The target is bacterial ribosome-binding factor A.

Target sequence: MTTHARPERVGQEIQAAIGALLTRGELRDPRIGFITITGVKVSPDLRVAKVFYSMLGTDQEKADTQKGLDAAKGFVRREVTSAVNLRVSPEIFFAFDASVGEGDKIDRLLREVRGKEGW

Starting binder sequence: MEEEKRRLIKILEEMLEEAEKGYSEELKEILRRQGKKFIDKAKEELAKIDSEEDLKKFAKQLIEFFSIQLQNVIHNYHFFN

Predicted starting complex, target first:
Amino acid sequence: MTTHARPERVGQEIQAAIGALLTRGELRDPRIGFITITGVKVSPDLRVAKVFYSMLGTDQEKADTQKGLDAAKGFVRREVTSAVNLRVSPEIFFAFDASVGEGDKIDRLLREVRGKEGW
Amino acid sequence: MEEEKRRLIKILEEMLEEAEKGYSEELKEILRRQGKKFIDKAKEELAKIDSEEDLKKFAKQLIEFFSIQLQNVIHNYHFFN
């Protein structure tokens, strides 16, 4: 029996699948720099998944990474469909997440780290 | 400024040591390998920074990025194992 998945749960599973591709080095386009997936938002009908990523690098490396990810989205869609067992395979879009390191959240995390055992 | 960069690398190393606690030796090995790759990249990027203001901004990005990276490695391992 297939469980009806909520978009948020599907997004988490897609994030894990793409993360595994990155860890295994299966996105081999040299334009793709050093990235991490920060979240996946899936449409209510589960037909579209927007994959947010962050990366370390220059503006040129960021631009090249976006191009490489766009070129890889068909491959990523196929790998995700296989790994997640969804009834409908979502179309994959990659978007840069500029918010990493800019919010109150990171300040709170830094205080917790420093207050915990001398971080 | 070089002292602050060394402190940042030390923080990343401590984050890695804390993140691996309680996991299997297989997952610890994966975390260490991925963590080393990240820390090496962080050193490269830190070498490009010449101002205190840029260093402070980058430090926030670096800490949050690494936290997300470590959590992703753990989640991916458990999803597939």

All structures and binding effects described here are computed predictions, not measurements.

## Trial 1: p.Ile68Ser

Ile68, in the binder's third helix, rests against the target's Thr38. What happens when a small, polar serine takes its place?

Result: Predicted affinity decreases, so the starting design remains the reference, the best design so far, on which each new swap is made. Ser68 cannot be placed with confidence, so loss of nonpolar bulk is only a tentative explanation.

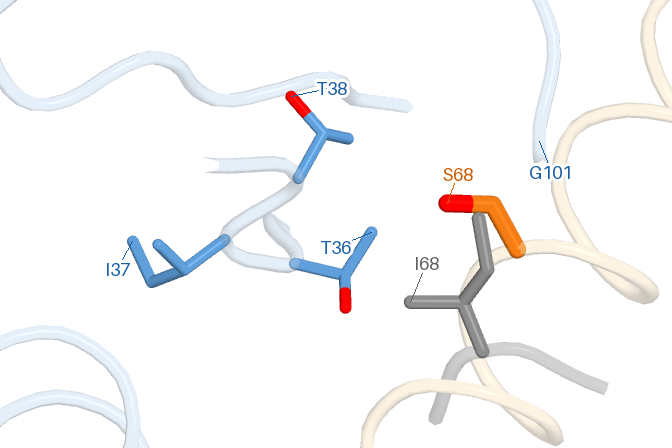
The p.Ile68Ser swap, with the old side chain in gray, the new one in orange, and target residues Thr36, Ile37, Thr38 and Gly101 in blue. Dashes in these pictures mark polar contacts in a single prediction; a bond that most other predictions lack is treated as absent in the text.

## Trial 2: p.Asn76Thr

Farther along that helix, Asn76 touches the target's Ala16, Gly19 and Ala20 and hydrogen-bonds to the Gly19 backbone. How does the shorter, branched threonine compare?

Result: The modelled interaction gets much stronger, and this design becomes the reference. Thr76 hydrogen-bonds to the Ala16 backbone and lies against Ala16 and Ala20. Its hydroxyl and methyl groups probably suit a helical surface where small side chains leave the backbone accessible. Elsewhere, binder Arg7 gains a salt bridge to target Glu117, and binder His75 meets target Gln12.

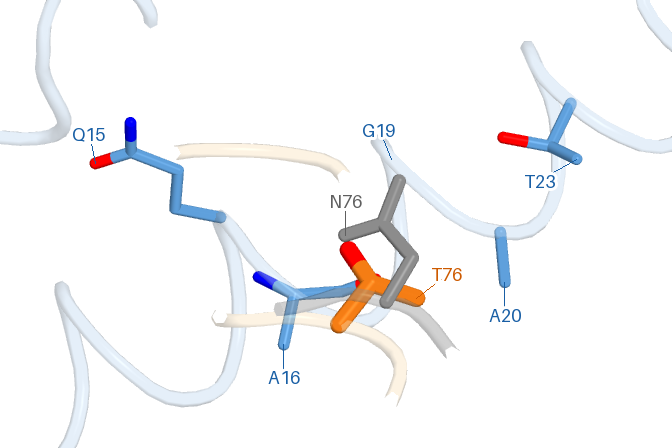
The p.Asn76Thr swap beside target Ala16, Gly19 and Ala20.

## Trial 3: p.Arg7Asn

Arg7, in the binder's first helix, now lies against target Glu117 and pairs with its charge. Does a neutral asparagine make a difference?

Result: Predicted affinity is about the same, and the reference stands. Asn7 only grazes Glu117, and binder Ile63 loses contact with target Ile106. The salt bridge seems to contribute little, as is common for ion pairs exposed to water.

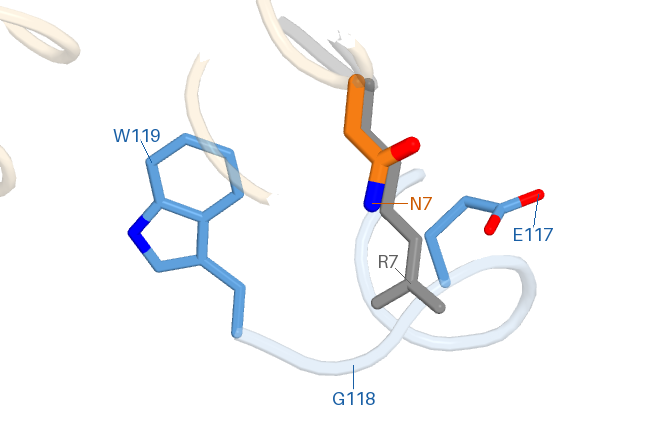
The p.Arg7Asn swap with target Glu117, Gly118 and Trp119.

## Trial 4: p.Gln69Leu

Gln69, in the binder's third helix, hydrogen-bonds to target Thr36. What comes of exchanging it for leucine, whose side chain is all hydrocarbon?

Result: Predicted affinity increases, and Leu69 joins Thr76 in the reference. The leucine nestles against target Phe34 and Thr36, suggesting that covering nonpolar surface here is worth more than the old hydrogen bond. The gain comes even though binder Arg7 loses its salt bridge.

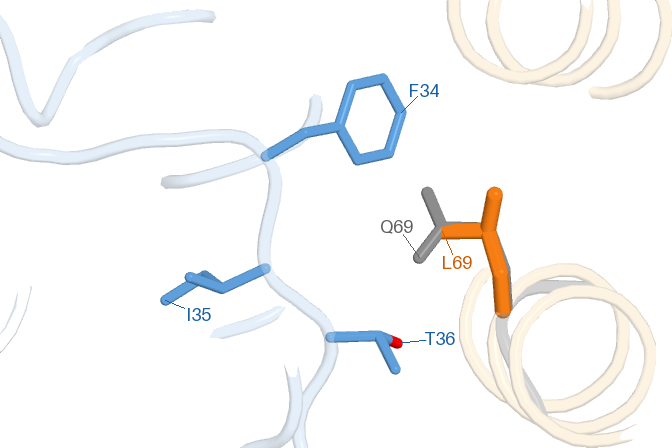
The p.Gln69Leu swap next to target Phe34, Ile35 and Thr36.

## Trial 5: p.Glu64Val

Glu64, also in the binder's third helix, touches target Val100, Gly101 and Ile106 and hydrogen-bonds to the Gly101 backbone. How does valine fare among these largely nonpolar neighbours?

Result: The modelled interaction gets much weaker, and the reference keeps Glu64. Val64 still meets Val100 and Ile106, but the hydrogen bond is gone and binder Lys60 no longer touches target Gly101. This target loop probably needs an acceptor for its backbone NH, which valine's side chain cannot supply.

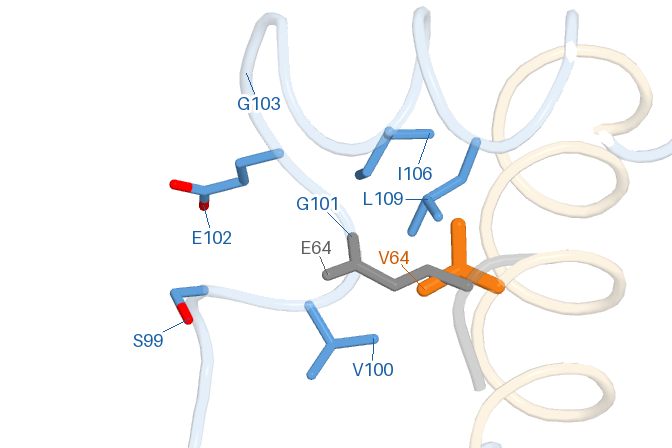
The p.Glu64Val swap among target Val100, Gly101 and Ile106.

## Trial 6: p.Glu64Leu

Leucine is closer to glutamate in size. What does it do in place of binder Glu64, which sits against target Val100 and Ile106 while bonding to Gly101?

Result: Predicted affinity decreases sharply, and the swap is dropped. Leu64 reaches target Lys105 and Leu109 as well as Val100 and Ile106, but makes no bond to Gly101. Binder Lys60 and Leu69 also part from target Gly101 and Thr36, respectively. Broader nonpolar contact apparently cannot replace the backbone bond.

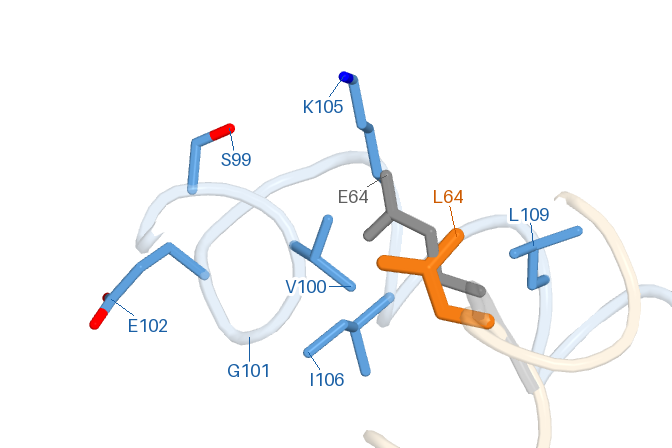
The p.Glu64Leu swap with target Val100, Gly101, Lys105, Ile106 and Leu109.

## Trial 7: p.Glu64Phe

What if an aromatic ring replaces binder Glu64 at its site against target Val100, Gly101 and Ile106?

Result: A much weaker modelled interaction leaves the reference unchanged. Phe64 touches only Ile106. Binder Lys60 loses target Gly101, while binder Ile68 and Leu69 both lose target Thr36. The ring may disturb its neighbours, but the missing hydrogen bond is the likelier cause, being common to valine, leucine and phenylalanine.

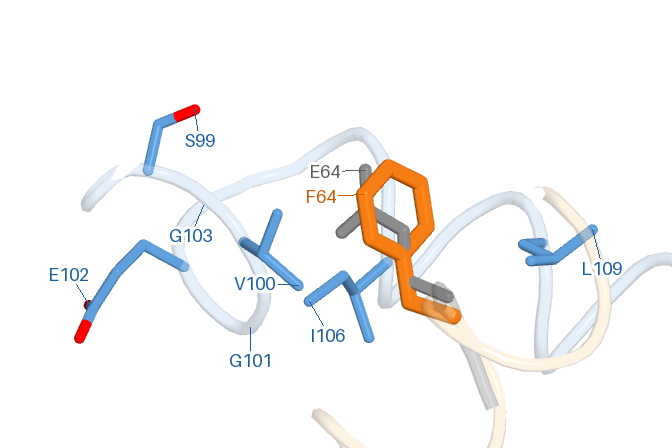
The p.Glu64Phe swap near target Val100, Gly101 and Ile106.

## Trial 8: p.Phe65Arg

From the binder's third helix, Phe65 covers target Phe34, Ile35, Thr36, Ser54, Met55 and Leu56. How does this patch receive arginine, a long, charged hydrogen-bond donor?

Result: There is a large decrease in predicted affinity, so Phe65 stays. Arg65 hydrogen-bonds to Ser54 and the Met55 backbone, and also touches target Leu56 and Val100, but leaves Phe34, Ile35 and Thr36. Binder Leu69 and Asn72 lose their links to Thr36 too. The new bonds probably cannot repay the cost of drawing a charge out of water into a largely nonpolar patch.

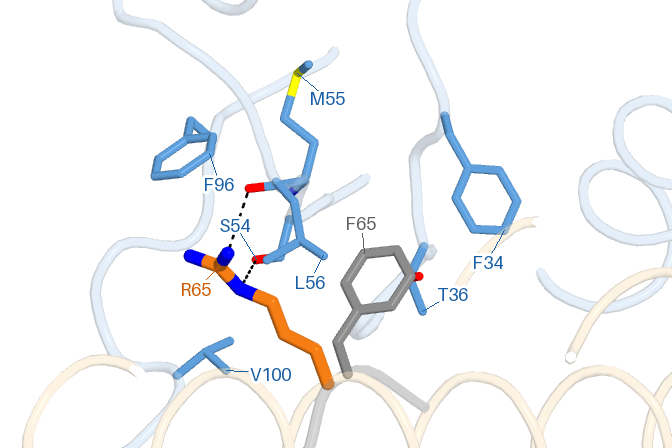
The p.Phe65Arg swap with target Phe34, Thr36, Ser54, Met55, Leu56 and Val100.

## Trial 9: p.Phe80Trp

Near the end of the binder's third helix, Phe80 lies across target Ala16, Ala17 and Ala83. What does the larger ring system of tryptophan do here?

Result: The modelled interaction gets far weaker, and the swap is not kept. Trp80 touches Ala17 and Ala83 and hydrogen-bonds to the Ala16 backbone, while binder Thr76 loses both its bond and its packing there. Binder Phe79 also separates from target Val84. Tryptophan appears to make its own bond at the expense of a well-placed neighbour.

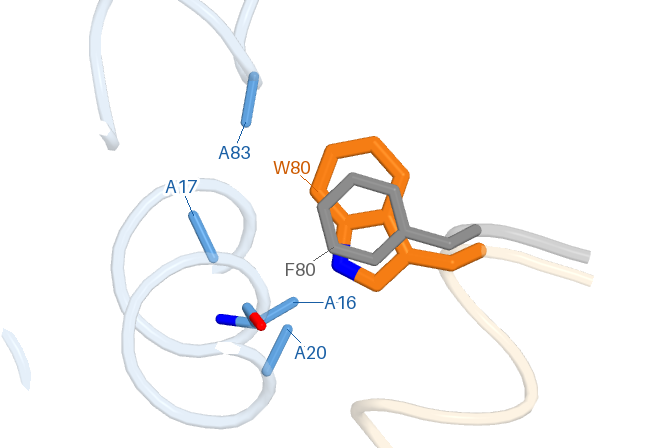
The p.Phe80Trp swap beside target Ala16, Ala17, Ala20 and Ala83.

## Trial 10: p.Phe65Lys

Binder Phe65 spans the target stretches Phe34 to Thr36 and Ser54 to Leu56. How does lysine, a flexible hydrocarbon chain tipped with an amine, perform there?

Result: Predicted affinity decreases steeply, and the reference holds. Lys65 hydrogen-bonds to the backbone of target Met55 and touches Val100, but gives up the ring's packing. Binder Lys41 and Glu45 gain contacts with target Leu56 and Gly57, respectively, while binder Asn72 loses its bond to Thr36. As with arginine, charge seems poorly suited to this site.

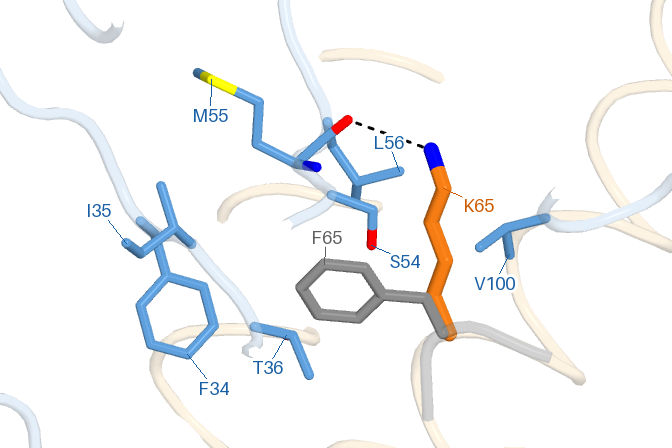
The p.Phe65Lys swap among target Phe34, Thr36, Met55, Leu56 and Val100.

## Trial 11: p.Ile68Tyr

In the current reference, binder Ile68 touches both Thr36 and Thr38 on a target strand. What follows when it becomes tyrosine?

Result: The modelled interaction is essentially unchanged, and Ile68 is retained. Tyr68 leans on Thr38 but not Thr36. Its ring presumably offers enough nonpolar surface to stand in for isoleucine despite the different shape.

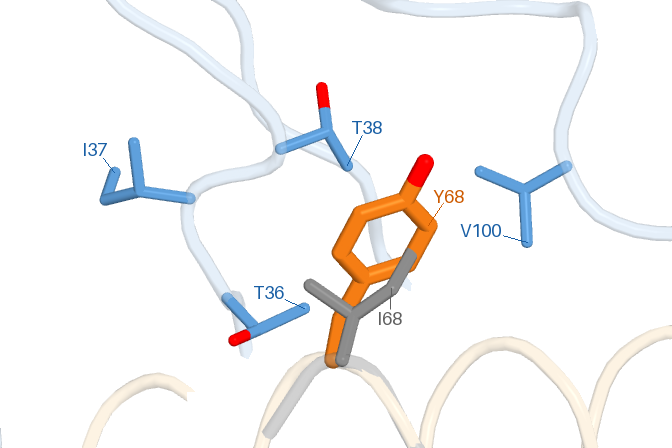
The p.Ile68Tyr swap with target Thr36, Ile37, Thr38 and Val100.

## Trial 12: p.Glu64Asp

Binder Glu64 reaches the backbone of target Gly101 while touching Val100 and Ile106. What happens with aspartate, which carries the same charge on a chain one carbon shorter?

Result: Predicted affinity holds about level, and the reference keeps glutamate. Asp64 preserves the same contacts, including the Gly101 hydrogen bond. Set beside the nonpolar swaps, this suggests that the carboxylate matters more than the exact length of the side chain.

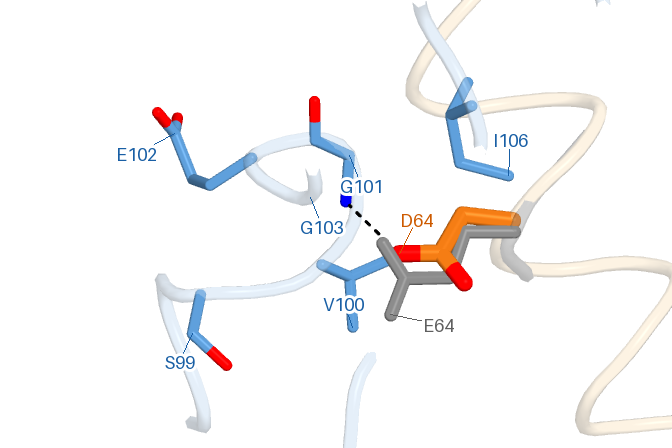
The p.Glu64Asp swap next to target Val100, Gly101 and Ile106.

## Trial 13: p.Phe80Met

Binder Phe80 presents a rigid ring to target Ala16, Ala17 and Ala83. How does a flexible methionine compare?

Result: The modelled interaction gets weaker, so Phe80 remains. Met80 touches only Ala17, and binder Phe79 loses target Val84. A new hydrogen bond from binder Glu4 to target Trp119 does not make up the difference. A flat ring probably covers these alanines better than a narrow chain can.

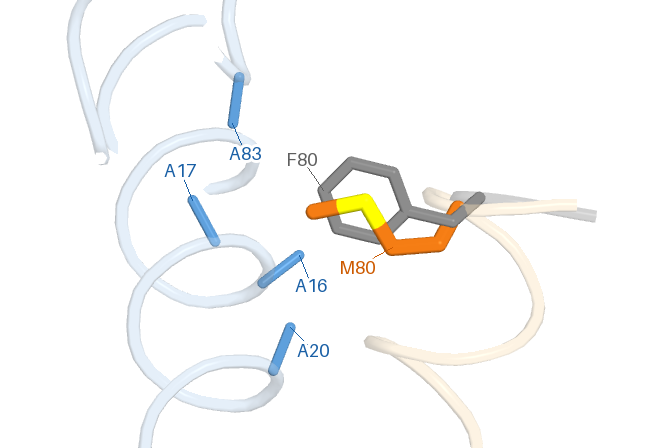
The p.Phe80Met swap with target Ala16, Ala17, Ala20 and Ala83.

## Trial 14: p.Glu4Tyr

Glu4, in the binder's first helix, rests on target Trp119. What is the effect of offering that tryptophan an aromatic partner?

Result: No clear change in predicted affinity follows, and the swap is set aside. Tyr4 contacts Trp119, as glutamate does. That such different side chains fare alike suggests this contact carries little weight.

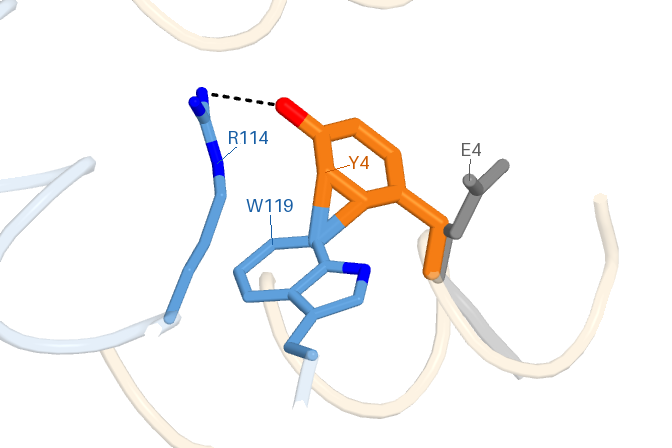
The p.Glu4Tyr swap near target Arg114 and Trp119.

## Trial 15: p.Ile63Ala

Ile63, in the binder's third helix, meets Ile106 and Leu110 on a target helix. What happens when it is trimmed to alanine?

Result: The modelled interaction stays about as strong, and the reference is unchanged. Ala63 still touches both target residues. The helices may sit close enough for a methyl group to suffice.

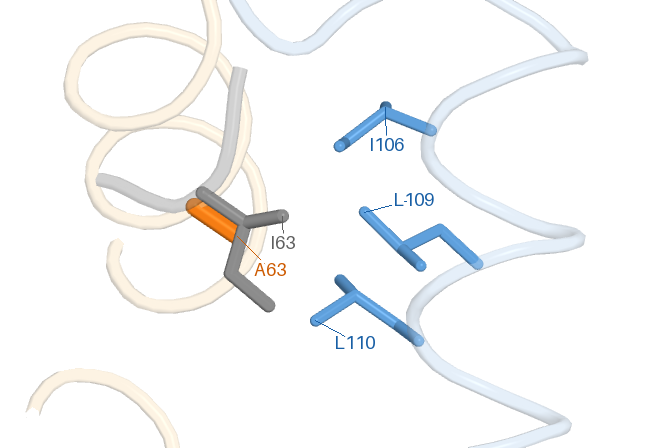
The p.Ile63Ala swap beside target Ile106, Leu109 and Leu110.

## Trial 16: p.His75Phe

His75, in the binder's third helix, contacts target Gln12 and Ala16 and hydrogen-bonds to the Gln12 backbone. How does a ring without nitrogen atoms fare?

Result: Predicted affinity is much the same, and His75 stays. Phe75 keeps both packing partners without the hydrogen bond, and binder Phe80 gains contact with target Val84. Either this backbone bond is worth little, or the added nonpolar contact offsets its loss.

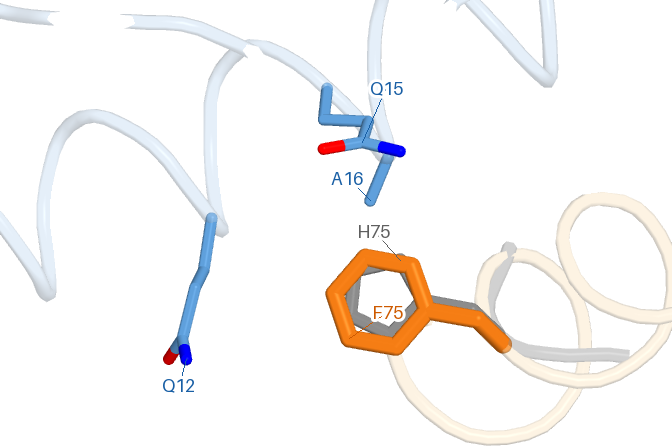
The p.His75Phe swap with target Gln12, Gln15 and Ala16.

## Trial 17: p.Lys37Glu

Lys37, in the binder's second helix, lies against target Phe34. What does reversing its charge do?

Result: Predicted affinity decreases, and the reference keeps lysine. Glu37 still touches Phe34, so the contacts do not explain the decline. A longer-range electrostatic effect is one possibility.

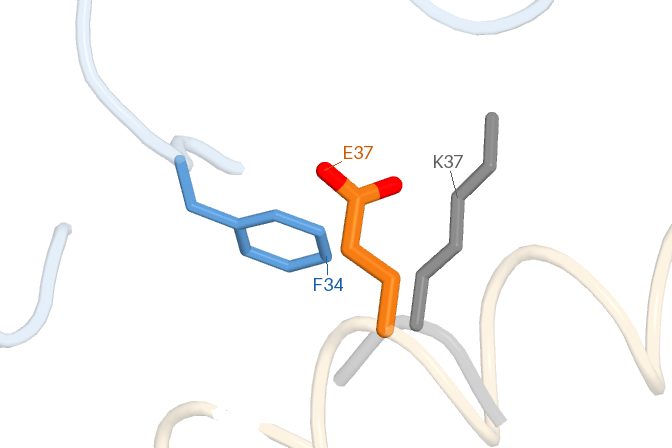
The p.Lys37Glu swap next to target Phe34.

## Trial 18: p.Ile68Thr

Binder Ile68 sits across target Thr36 and Thr38. What about threonine, which branches like isoleucine but is smaller and bears a hydroxyl?

Result: The modelled interaction gets much weaker, and Ile68 remains. Thr68 touches the same residues, so the contacts alone give no reason. Since serine also loses ground while tyrosine holds level, the position probably needs substantial nonpolar surface.

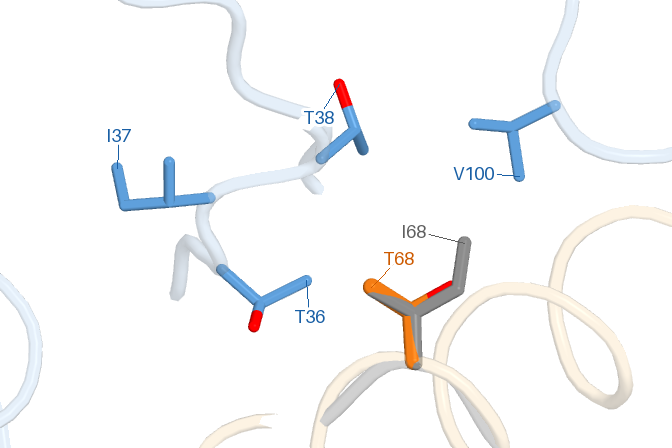
The p.Ile68Thr swap among target Thr36, Ile37, Thr38 and Val100.

## Trial 19: p.Phe65Leu

The ring of binder Phe65 contacts target Phe34 to Thr36 and Ser54 to Leu56. What happens with leucine, which is nonpolar but smaller and not aromatic?

Result: Predicted affinity increases, and Leu65 enters the reference. It leaves Phe34 and Ile35, keeps Thr36, Ser54, Met55 and Leu56, and adds target Val100. Binder Lys41 and Glu45 gain contacts with target Leu56 and Gly57, while binder Leu69 and Asn72 lose their links to Thr36. Each of these neighbouring shifts also occurs with arginine or lysine, so the advantage more likely comes from the fit of a compact, uncharged side chain.

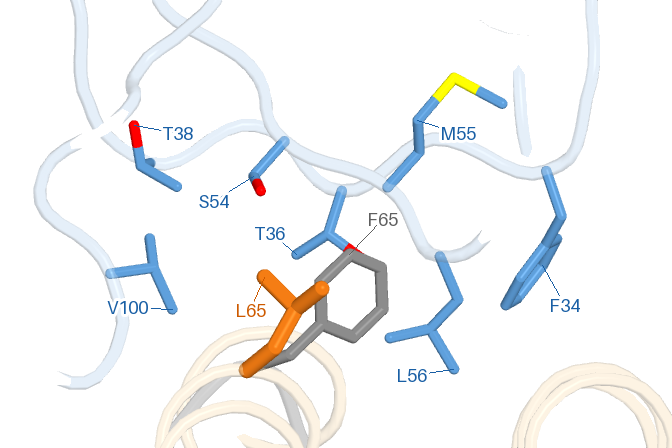
The p.Phe65Leu swap with target Phe34, Thr36, Ser54, Met55, Leu56 and Val100.

## The best design

The best design overall is p.Phe65Leu/p.Gln69Leu/p.Asn76Thr. Its modelled interaction is much stronger than that of the starting binder, and its interface is predicted with confidence.

Final binder sequence: MEEEKRRLIKILEEMLEEAEKGYSEELKEILRRQGKKFIDKAKEELAKIDSEEDLKKFAKQLIELFSILLQNVIHTYHFFN

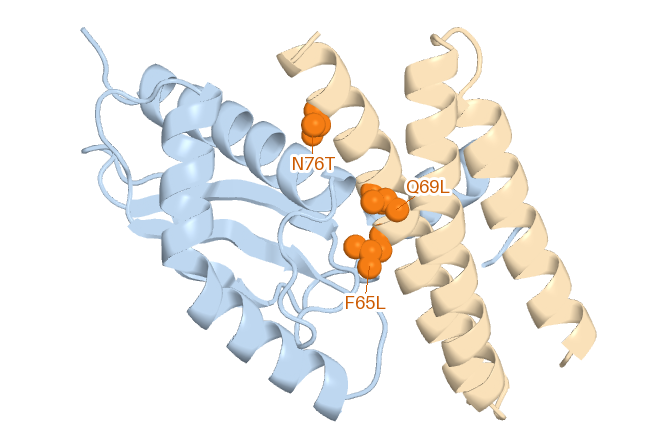
The whole final complex, with the target in pale blue, the binder in pale orange, and the side chains changed by p.Phe65Leu/p.Gln69Leu/p.Asn76Thr as orange spheres.

## What does this target want from a binder?

The predictions favour an interface carried mainly by the binder's third helix, with a nonpolar middle. Leucine is the best residue tried at binder position 65, against target Ser54 to Leu56 and Val100, and at position 69, against target Phe34. Binder position 68 favours a sizeable side chain, isoleucine or tyrosine, over target Thr38.

On either side, the predictions favour hydrogen bonds to the target's backbone: glutamate or aspartate at binder position 64 for target Gly101, and threonine at position 76 for target Ala16. At binder position 80, phenylalanine suits the target's alanine-rich surface better than methionine or tryptophan. Binder positions 4, 7, 63 and 75 each tolerate the one swap tried, with no clear predicted gain.

The choices to avoid in the binder, according to these models, are a nonpolar side chain at 64, a positive charge at 65, a small polar residue at 68, glutamate at 37, and a residue at 80 that either covers less surface or displaces Thr76 from its backbone partner.